# Substitutions in a minibinder against a Bacillota helix-turn-helix protein

The target is a helix-turn-helix protein from Bacillota, or possibly one domain of it.

Target sequence: MLNEKIKLFMRERGIKQSFLKNKLGMTASTCNAMLNGNRGISAEEYFKICDALKVPLDYFKDIENEEV

Starting binder sequence: SKKFKRRLKSVARSLRRDVKLAKKIKKKEPNNPEVKKLGKIFKSIARKIKYLARNLEKNPEKPSDKDKKLLNELEDSLLYVLIIIVKLLKAINQ

Here is the predicted structure of the unmutated complex.
Amino acid sequence: MLNEKIKLFMRERGIKQSFLKNKLGMTASTCNAMLNGNRGISAEEYFKICDALKVPLDYFKDIENEEV
Amino acid sequence: SKKFKRRLKSVARSLRRDVKLAKKIKKKEPNNPEVKKLGKIFKSIARKIKYLARNLEKNPEKPSDKDKKLLNELEDSLLYVLIIIVKLLKAINQ
């Protein structure tokens, strides 16, 4: 879900995966796996993603999920 | 299905990573109310992962609609956790 939102955001704005991978210091395969949801996003990575994309940390947040 | 199992494993790995990081943050800010909030959320996520893993072991081919919904909720809860951890790290480090 988060991974797909980030990928869509980048696609809508023409932001290449190579730009993001370089900002995060990861390989192309690792970045691609992350954006395709085959890998989780760490807190450090999420901070760097939001910084690189120039969006606030809560930009991709939809609905607050409360414990039932 | 294979996709459900992979997503559940990813959720479990993310939880373990975030718990380790939250313990480091707790050492620096033991009285921060957001750290206490993380602890409660972690326990809830861990319980629900265990429940889903048990159900998947029983019926590996067909996760129920309830289980699919619960997995979606876990992924949303992990995003909430991620945002809290990032905000805490930003406050501590910069």
């Amino acid at each position: 879900m988060l991974n797909e939102k980030i990928k869509l955001f980048m696609r809508e704005r023409g932001i290449k995966q190579s730009f993001l991978k370089n900002k995060l210091g990861m390989t192309a395969s690792t970045c691609n796996a992350m954006l395709n949801g085959n890998r989780g996003i760490s807190a450090e990575e999420y901070f760097k993603i939001c910084d690189a994309l120039k969006v606030p940390l809560d930009y991709f947040k939809d609905i607050e999920n409360e414990e039932v | 299905s294979k996709k459900f199992k992979r997503r559940l494993k990813s959720v479990a790995r993310s939880l373990r990573r975030d718990v380790k990081l939250a313990k480091k943050i707790k050492k620096k800010e033991p009285n921060n109310p957001e750290v206490k909030k993380l602890g409660k959320i972690f326990k809830s996520i861990a319980r629900k992962i265990k429940y889903l893993a048990r159900n998947l072991e029983k019926n590996p081919e067909k996760p129920s609609d309830k289980d699919k919904k619960l997995l979606n909720e876990l992924e949303d809860s992990l995003l909430y956790v991620l945002i809290i951890i990032v905000k805490l790290l930003k406050a501590i480090n910069q």

All structures and binding changes described here are computed predictions, not experimental observations.

## 1. E73A

As far as predicted binding goes, E73A is neutral. The substitution trades a negatively charged side chain in the binder's third helix for a methyl group. Neither version settles reliably on the target, so no contact can be assigned to this position. The starting design remains the incumbent, the best design so far.

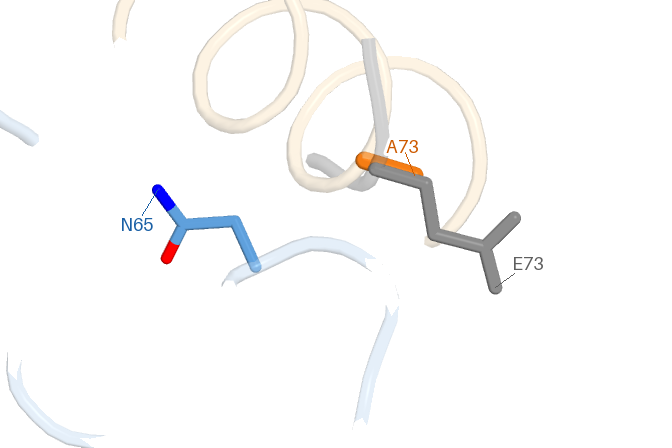
E73A is shown with target N65, with the old side chain in gray, the new one in orange and the target's residues in blue. Dashes in these pictures mark polar contacts in a single prediction; only those that persist from model to model count as bonds in the text.

## 2. L21F + D76E + L79M

The predicted verdict on L21F + D76E + L79M is an impaired binder. Each substitution keeps the character of its residue: an aromatic ring replaces leucine in helix 1, while helix 3 receives a longer acid and a more flexible hydrophobic chain. The binder's placement stays uncertain, so contacts cannot explain the decline. The variant is dropped.

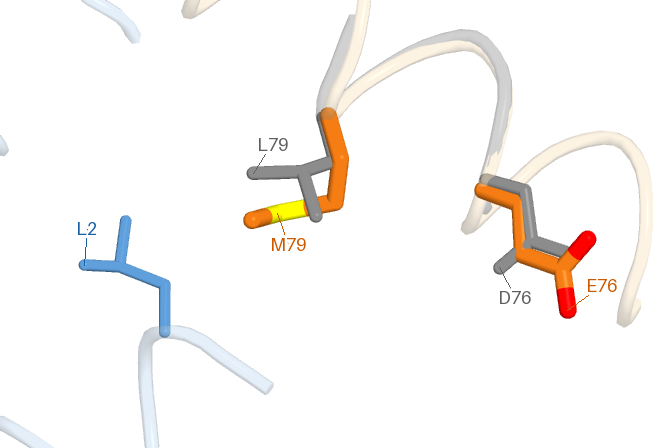
L79M and D76E are shown with target L2, the old binder laid onto the new pose.

## 3. S44H + Y80N + I85V

Computed binding for S44H + Y80N + I85V is essentially unaltered. Contacts can nevertheless be read in this variant: on the binder's third helix, N80 forms a hydrogen bond with target K61 and V85 rests against target A43. H44, in helix 2, finds no lasting partner. These contacts bring no clear advantage, and the starting design stays.

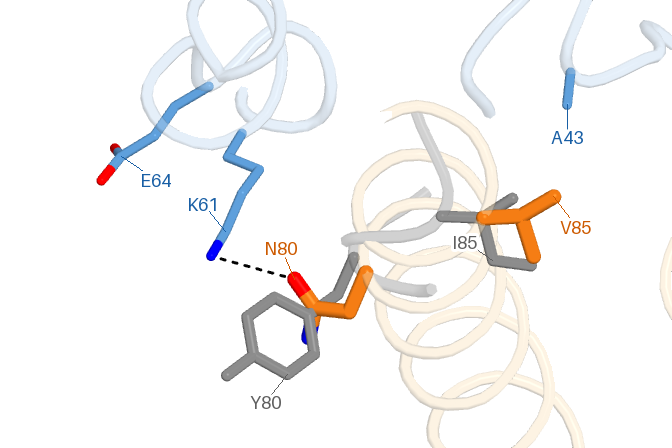
Y80N and I85V are shown with target A43, K61 and E64.

## 4. R17K + I83M

With R17K + I83M, the binder is predicted to be poorer than the incumbent. Position 17 in helix 1 keeps its charge but loses the guanidinium group, and position 83 in helix 3 exchanges a branched side chain for a flexible one. Without a dependable arrangement before or after, the loss has no structural explanation. Neither substitution is kept.

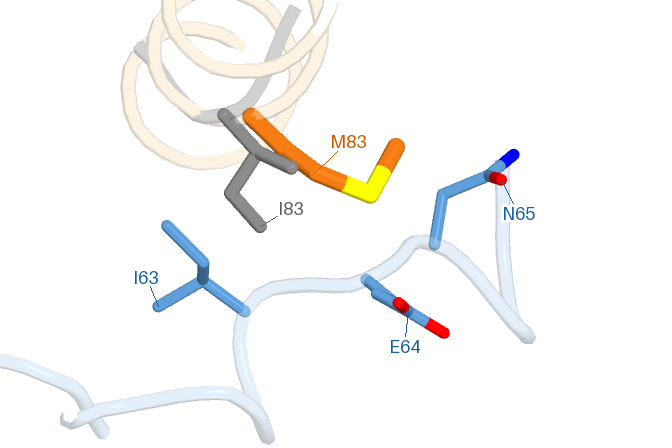
I83M is shown with target I63, E64 and N65, the old binder laid onto the new pose.

## 5. K3R + K87R

When K3R + K87R is introduced, predicted binding improves. The binder now takes up a defined position, with R3 in helix 1 forming a salt bridge to target E4 and R87 in helix 3 brushing target L57. Arginine reaches farther than lysine and can offer a carboxylate paired hydrogen bonds. That makes R3 a plausible contributor, although its effect cannot be separated from that of R87. The variant becomes the incumbent.

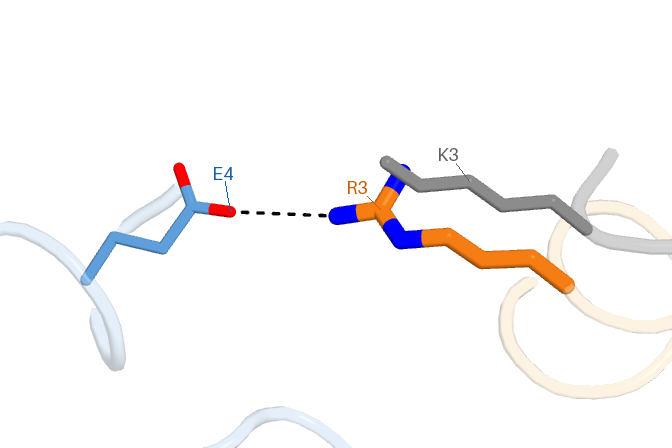
K3R is shown with target E4.

## 6. R6T + D76F + V86W

Carrying R6T + D76F + V86W, the binder is expected to bind far worse than the incumbent. Before the change, binder R6 and D76 only graze target N38 and M1, respectively, whereas V86 sits against a nonpolar patch formed by target A43, F47 and L57. Afterwards the binder has no reliable placement. Tryptophan may be too large for the space that valine occupies, but the other substitutions could share the blame. All three are discarded.

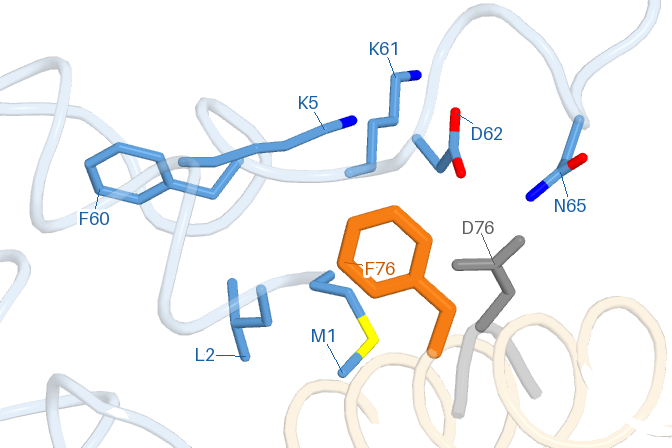
D76F is shown with target M1, L2, K5, F60, K61, D62 and N65.

## 7. L79F

For predicted binding, L79F is strongly detrimental. Binder L79 nestles among target L2, Y46, F60 and K61, and with phenylalanine in its place the complex is no longer well defined. Both residues are hydrophobic, so the likely difficulty is shape: a rigid, flat ring may not fit where the branched leucine does. The incumbent is unchanged.

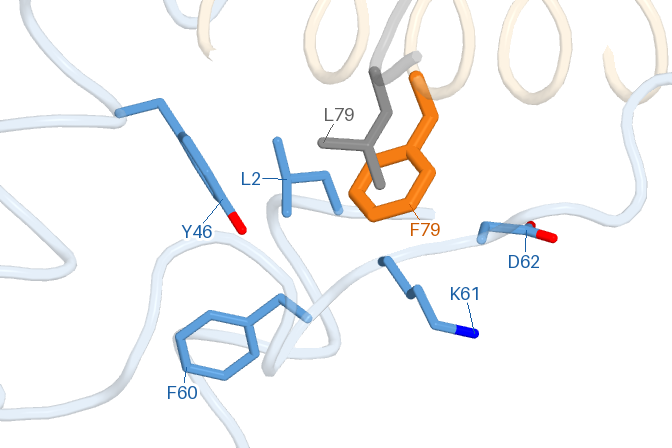
L79F is shown with target L2, Y46, F60, K61 and D62.

## 8. L79E + V86F

The predicted verdict on L79E + V86F is a roughly equivalent binder. Its pose, however, is different. Binder position 79 gives up the leucine's hydrophobic contacts and forms a salt bridge with target K61. Binder F86 retains the contact with target L57 but meets I63 and E64 in place of A43 and F47.

The pair appears to support an alternative arrangement, so the result does not show that either residue suits the original one. The incumbent stays.

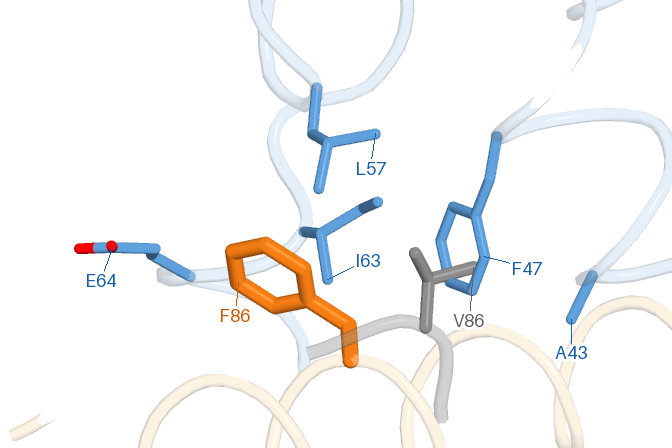
V86F is shown with target A43, F47, L57, I63 and E64.

## 9. S10L + E75I + L82D

Computed binding for S10L + E75I + L82D is much weaker. In the incumbent, binder S10 has no consistent partner, E75 lightly touches target M1, and L82 lies against target A43 and Y46. The variant cannot be placed with confidence. Pressing aspartate against a methyl group and an aromatic ring would strip water from a charge with little compensation, which makes L82D a reasonable but unproven suspect. The variant is set aside.

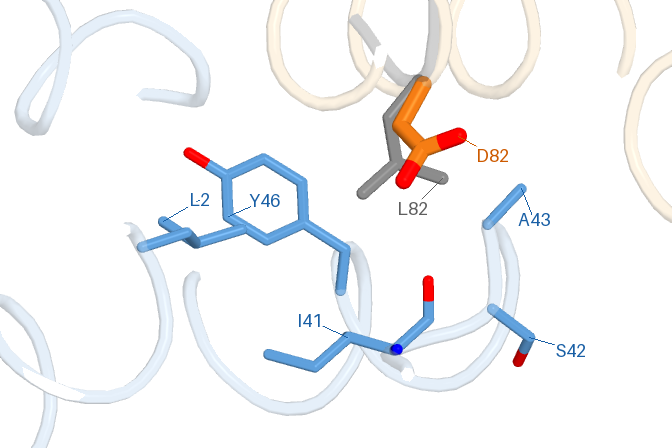
L82D is shown with target L2, I41, S42, A43 and Y46, the variant laid onto the earlier design's pose.

## 10. Y80D

With Y80D, the binder is predicted to be far better than the incumbent. Binder Y80 makes only glancing contact with target K61, whereas D80 lies against that lysine and forms a salt bridge with it. Charge complementarity is the likely source of the gain. The neutral asparagine of variant 3 also reaches K61 without a clear benefit, which fits this reading, although it comes with other substitutions in an earlier design. Y80D is carried forward.

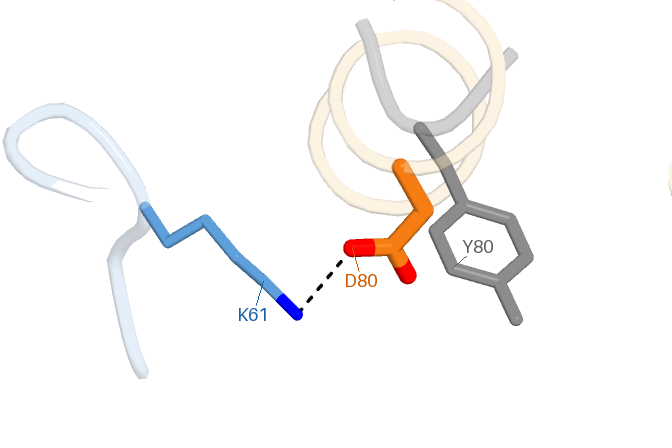
Y80D is shown with target K61.

## 11. S14D

When S14D is introduced, predicted binding improves. Binder S14, in helix 1, has no persistent contact, and D14 just reaches G40 in a target loop. Elsewhere, binder D76 gains a hydrogen bond to the backbone of target D62. The direct contact seems too light to explain the result alone, so a small adjustment of the whole interface may contribute. The variant becomes the incumbent.

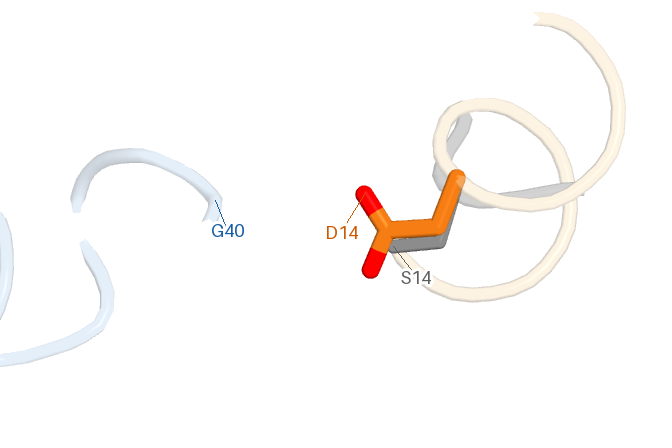
S14D is shown with target G40.

## 12. L79F + L89D

Carrying L79F + L89D, the binder is expected to bind far worse than the incumbent. Phenylalanine again replaces the leucine that sits among target L2, Y46, F60 and K61, while aspartate replaces a leucine that skims target A43. The defined pose disappears. L79F alone has a similar effect in variant 7, so it may suffice here, and little can be concluded about L89D. Neither is retained.

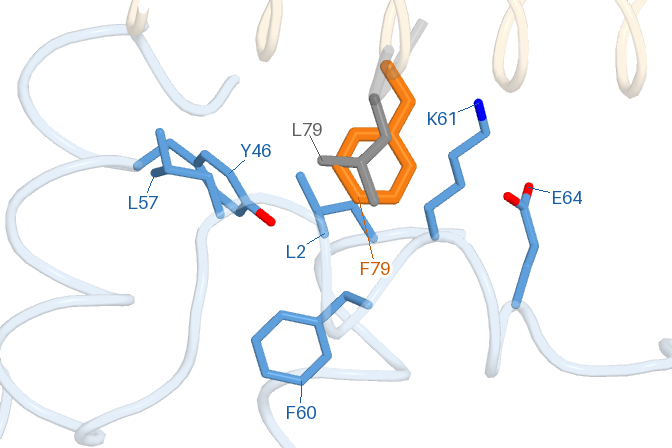
L79F is shown with target L2, Y46, L57, F60, K61 and E64.

## 13. R3L + I83F

In terms of predicted binding, R3L + I83F is strongly detrimental. Leucine at binder position 3 cannot form the arginine's salt bridge with target E4. At position 83, a bulkier ring replaces an isoleucine fitted against target L57, D58 and K61. The binder's placement becomes uncertain, which could reflect the lost charge pair, crowding or both. The incumbent stands.

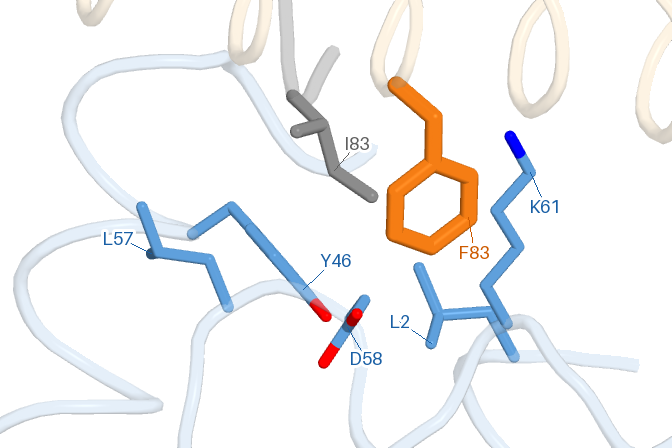
I83F is shown with target L2, Y46, L57, D58 and K61.

## 14. S10V + L15Q + L74V

The predicted verdict on S10V + L15Q + L74V is an improved binder. Unlike the serine it replaces, binder V10 makes light contact along the target loop of G37, N38, R39 and G40. Positions 15 and 74 have no stable contact with the target before or after.

Other contacts shift. Binder R6 now lies against target N38 and forms a hydrogen bond with it, and binder R7 meets target M1. Meanwhile, binder D76 loses its packing and salt bridge with target K61 and its hydrogen bond to the D62 backbone. Closer engagement of helix 1 seems to outweigh these losses, though no single substitution can be credited. All three are carried forward.

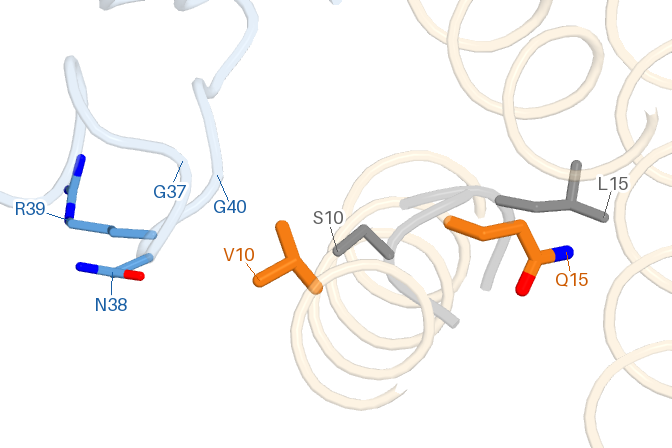
S10V and L15Q are shown with target G37, N38, R39 and G40.

## 15. I83T

Computed binding for I83T is much weaker. Binder I83 spans target L57, D58 and K61, but T83 keeps only the contact with K61. Threonine shares isoleucine's branching while being shorter and more polar, so the loss probably reflects poorer nonpolar coverage of the target loop at L57 and D58. Isoleucine is retained.

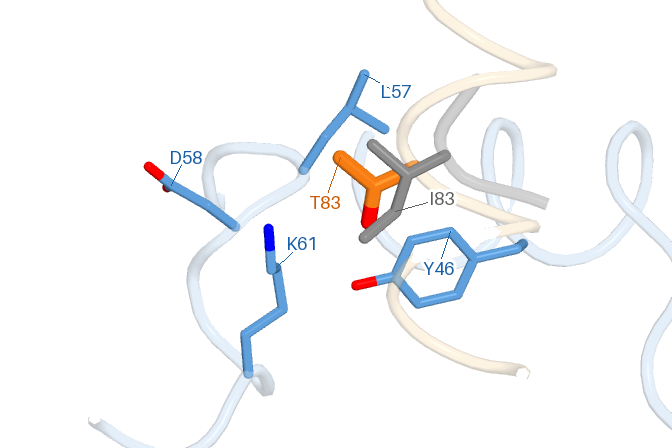
I83T is shown with target Y46, L57, D58 and K61.

## 16. E75R + R87L

With E75R + R87L, the binder is predicted to be far poorer than the incumbent. Binder R75 preserves the glutamate's contact with target M1 and adds a hydrogen bond to target N3. L87 sits firmly against target L57, where the arginine only brushes L57 and D58, and binder N72 also gains contact with M1.

The losses fall on helix 1. Binder R3 gives up its salt bridge with target E4, R7 its contact with M1, and R17 its hydrogen bond to the I41 backbone. Local gains on one helix thus appear to come at the expense of the other, and the variant is dropped.

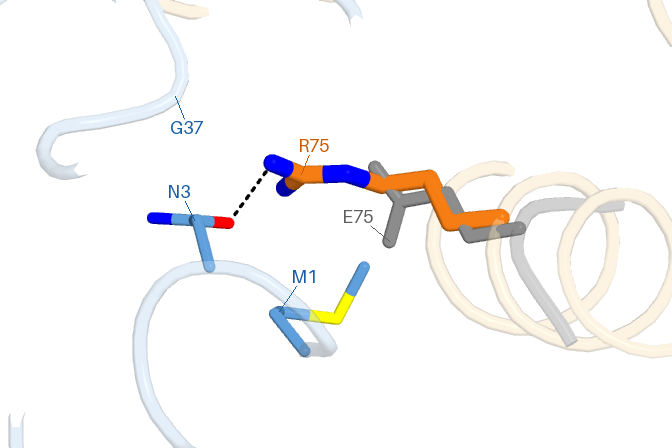
E75R is shown with target M1, N3 and G37.

## 17. N72K

When N72K is introduced, predicted binding holds steady. Binder N72 has no regular partner, while K72 lies against target E66 and forms a salt bridge with it. E66 is close to the end of the target chain, where mobility and exposure to water may make an ion pair worth little. The substitution is not adopted.

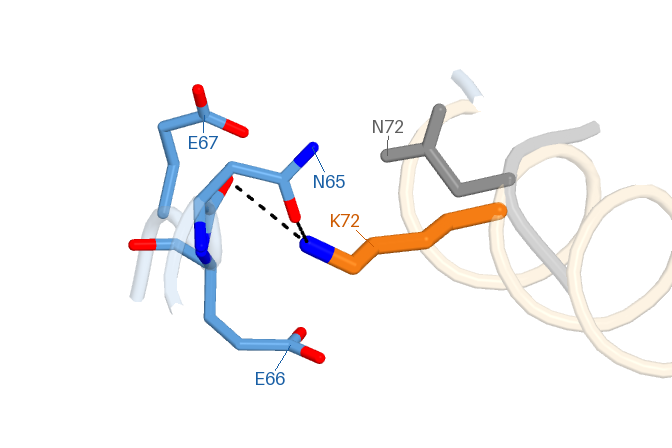
N72K is shown with target N65, E66 and E67.

## 18. L79R

Carrying L79R, the binder is expected to bind far worse than the incumbent. The leucine's contacts with target L2, Y46, F60 and K61 give way to an ill-defined complex. Arginine probably suffers from bringing a long, positive side chain to a mostly hydrophobic site beside a lysine. The glutamate of variant 8, by contrast, can pair with that lysine, though it does so alongside V86F and in another pose. Leucine is retained.

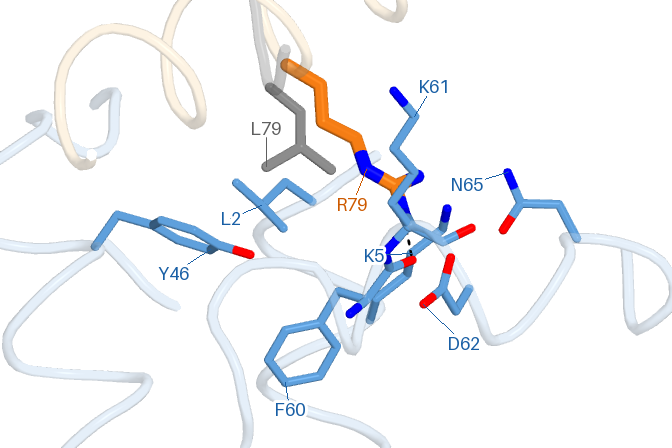
L79R is shown with target L2, K5, Y46, F60, K61, D62 and N65.

## The final design

The best design overall is variant 14, which carries K3R + S10V + S14D + L15Q + L74V + Y80D + K87R relative to the start. It is predicted to bind far better than the starting design, with a confidently modelled interface.

Final binder sequence: SKRFKRRLKVVARDQRRDVKLAKKIKKKEPNNPEVKKLGKIFKSIARKIKYLARNLEKNPEKPSDKDKKLLNEVEDSLLDVLIIIVRLLKAINQ

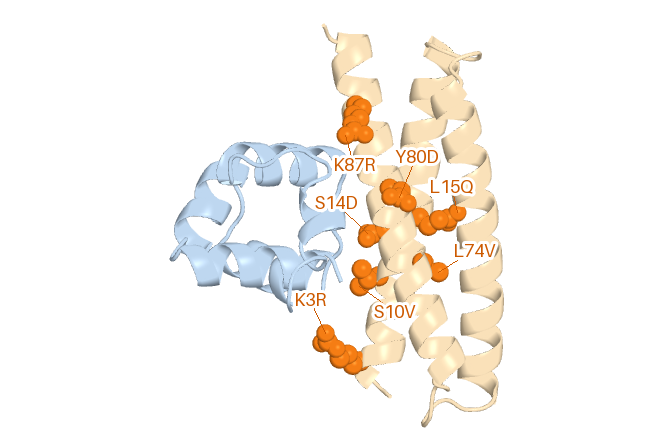
The whole final complex is shown with the target in pale blue, the binder in pale orange and the side chains that differ from the start as orange spheres.

## What this target wants from a binder

The predictions favor a row of aliphatic side chains on the binder's third helix. L79 sits among target L2, Y46, F60 and K61, L82 meets A43 and Y46, and I83 covers L57, D58 and K61. V86 meets A43, F47 and L57, while binder I85 and K90 extend the contact over A43 and F47, respectively. The evidence is clearest for leucine at 79 and isoleucine at 83, where single substitutions are very costly.

Beside this row, the predictions favor aspartate at binder position 80 to pair with target K61, and retain E75 against target M1. On helix 1 they favor arginines: R3 for target E4, R6 for N38, R7 for M1, and R17 for S42 and the I41 backbone. Aspartate at 14 helps, and valine at 10 belongs to a favorable combination, both lying lightly against the target loop around G40.

The predictions argue against phenylalanine or arginine at 79 and threonine at 83. Less certainly, since these occur only in combinations, they disfavor aspartate at 82, phenylalanine at 83, tryptophan at 86 and removal of the charge at 3. A new contact does not guarantee better predicted binding: a peripheral salt bridge can add little, and gains on helix 3 can coincide with the loss of helix 1's hold on the target.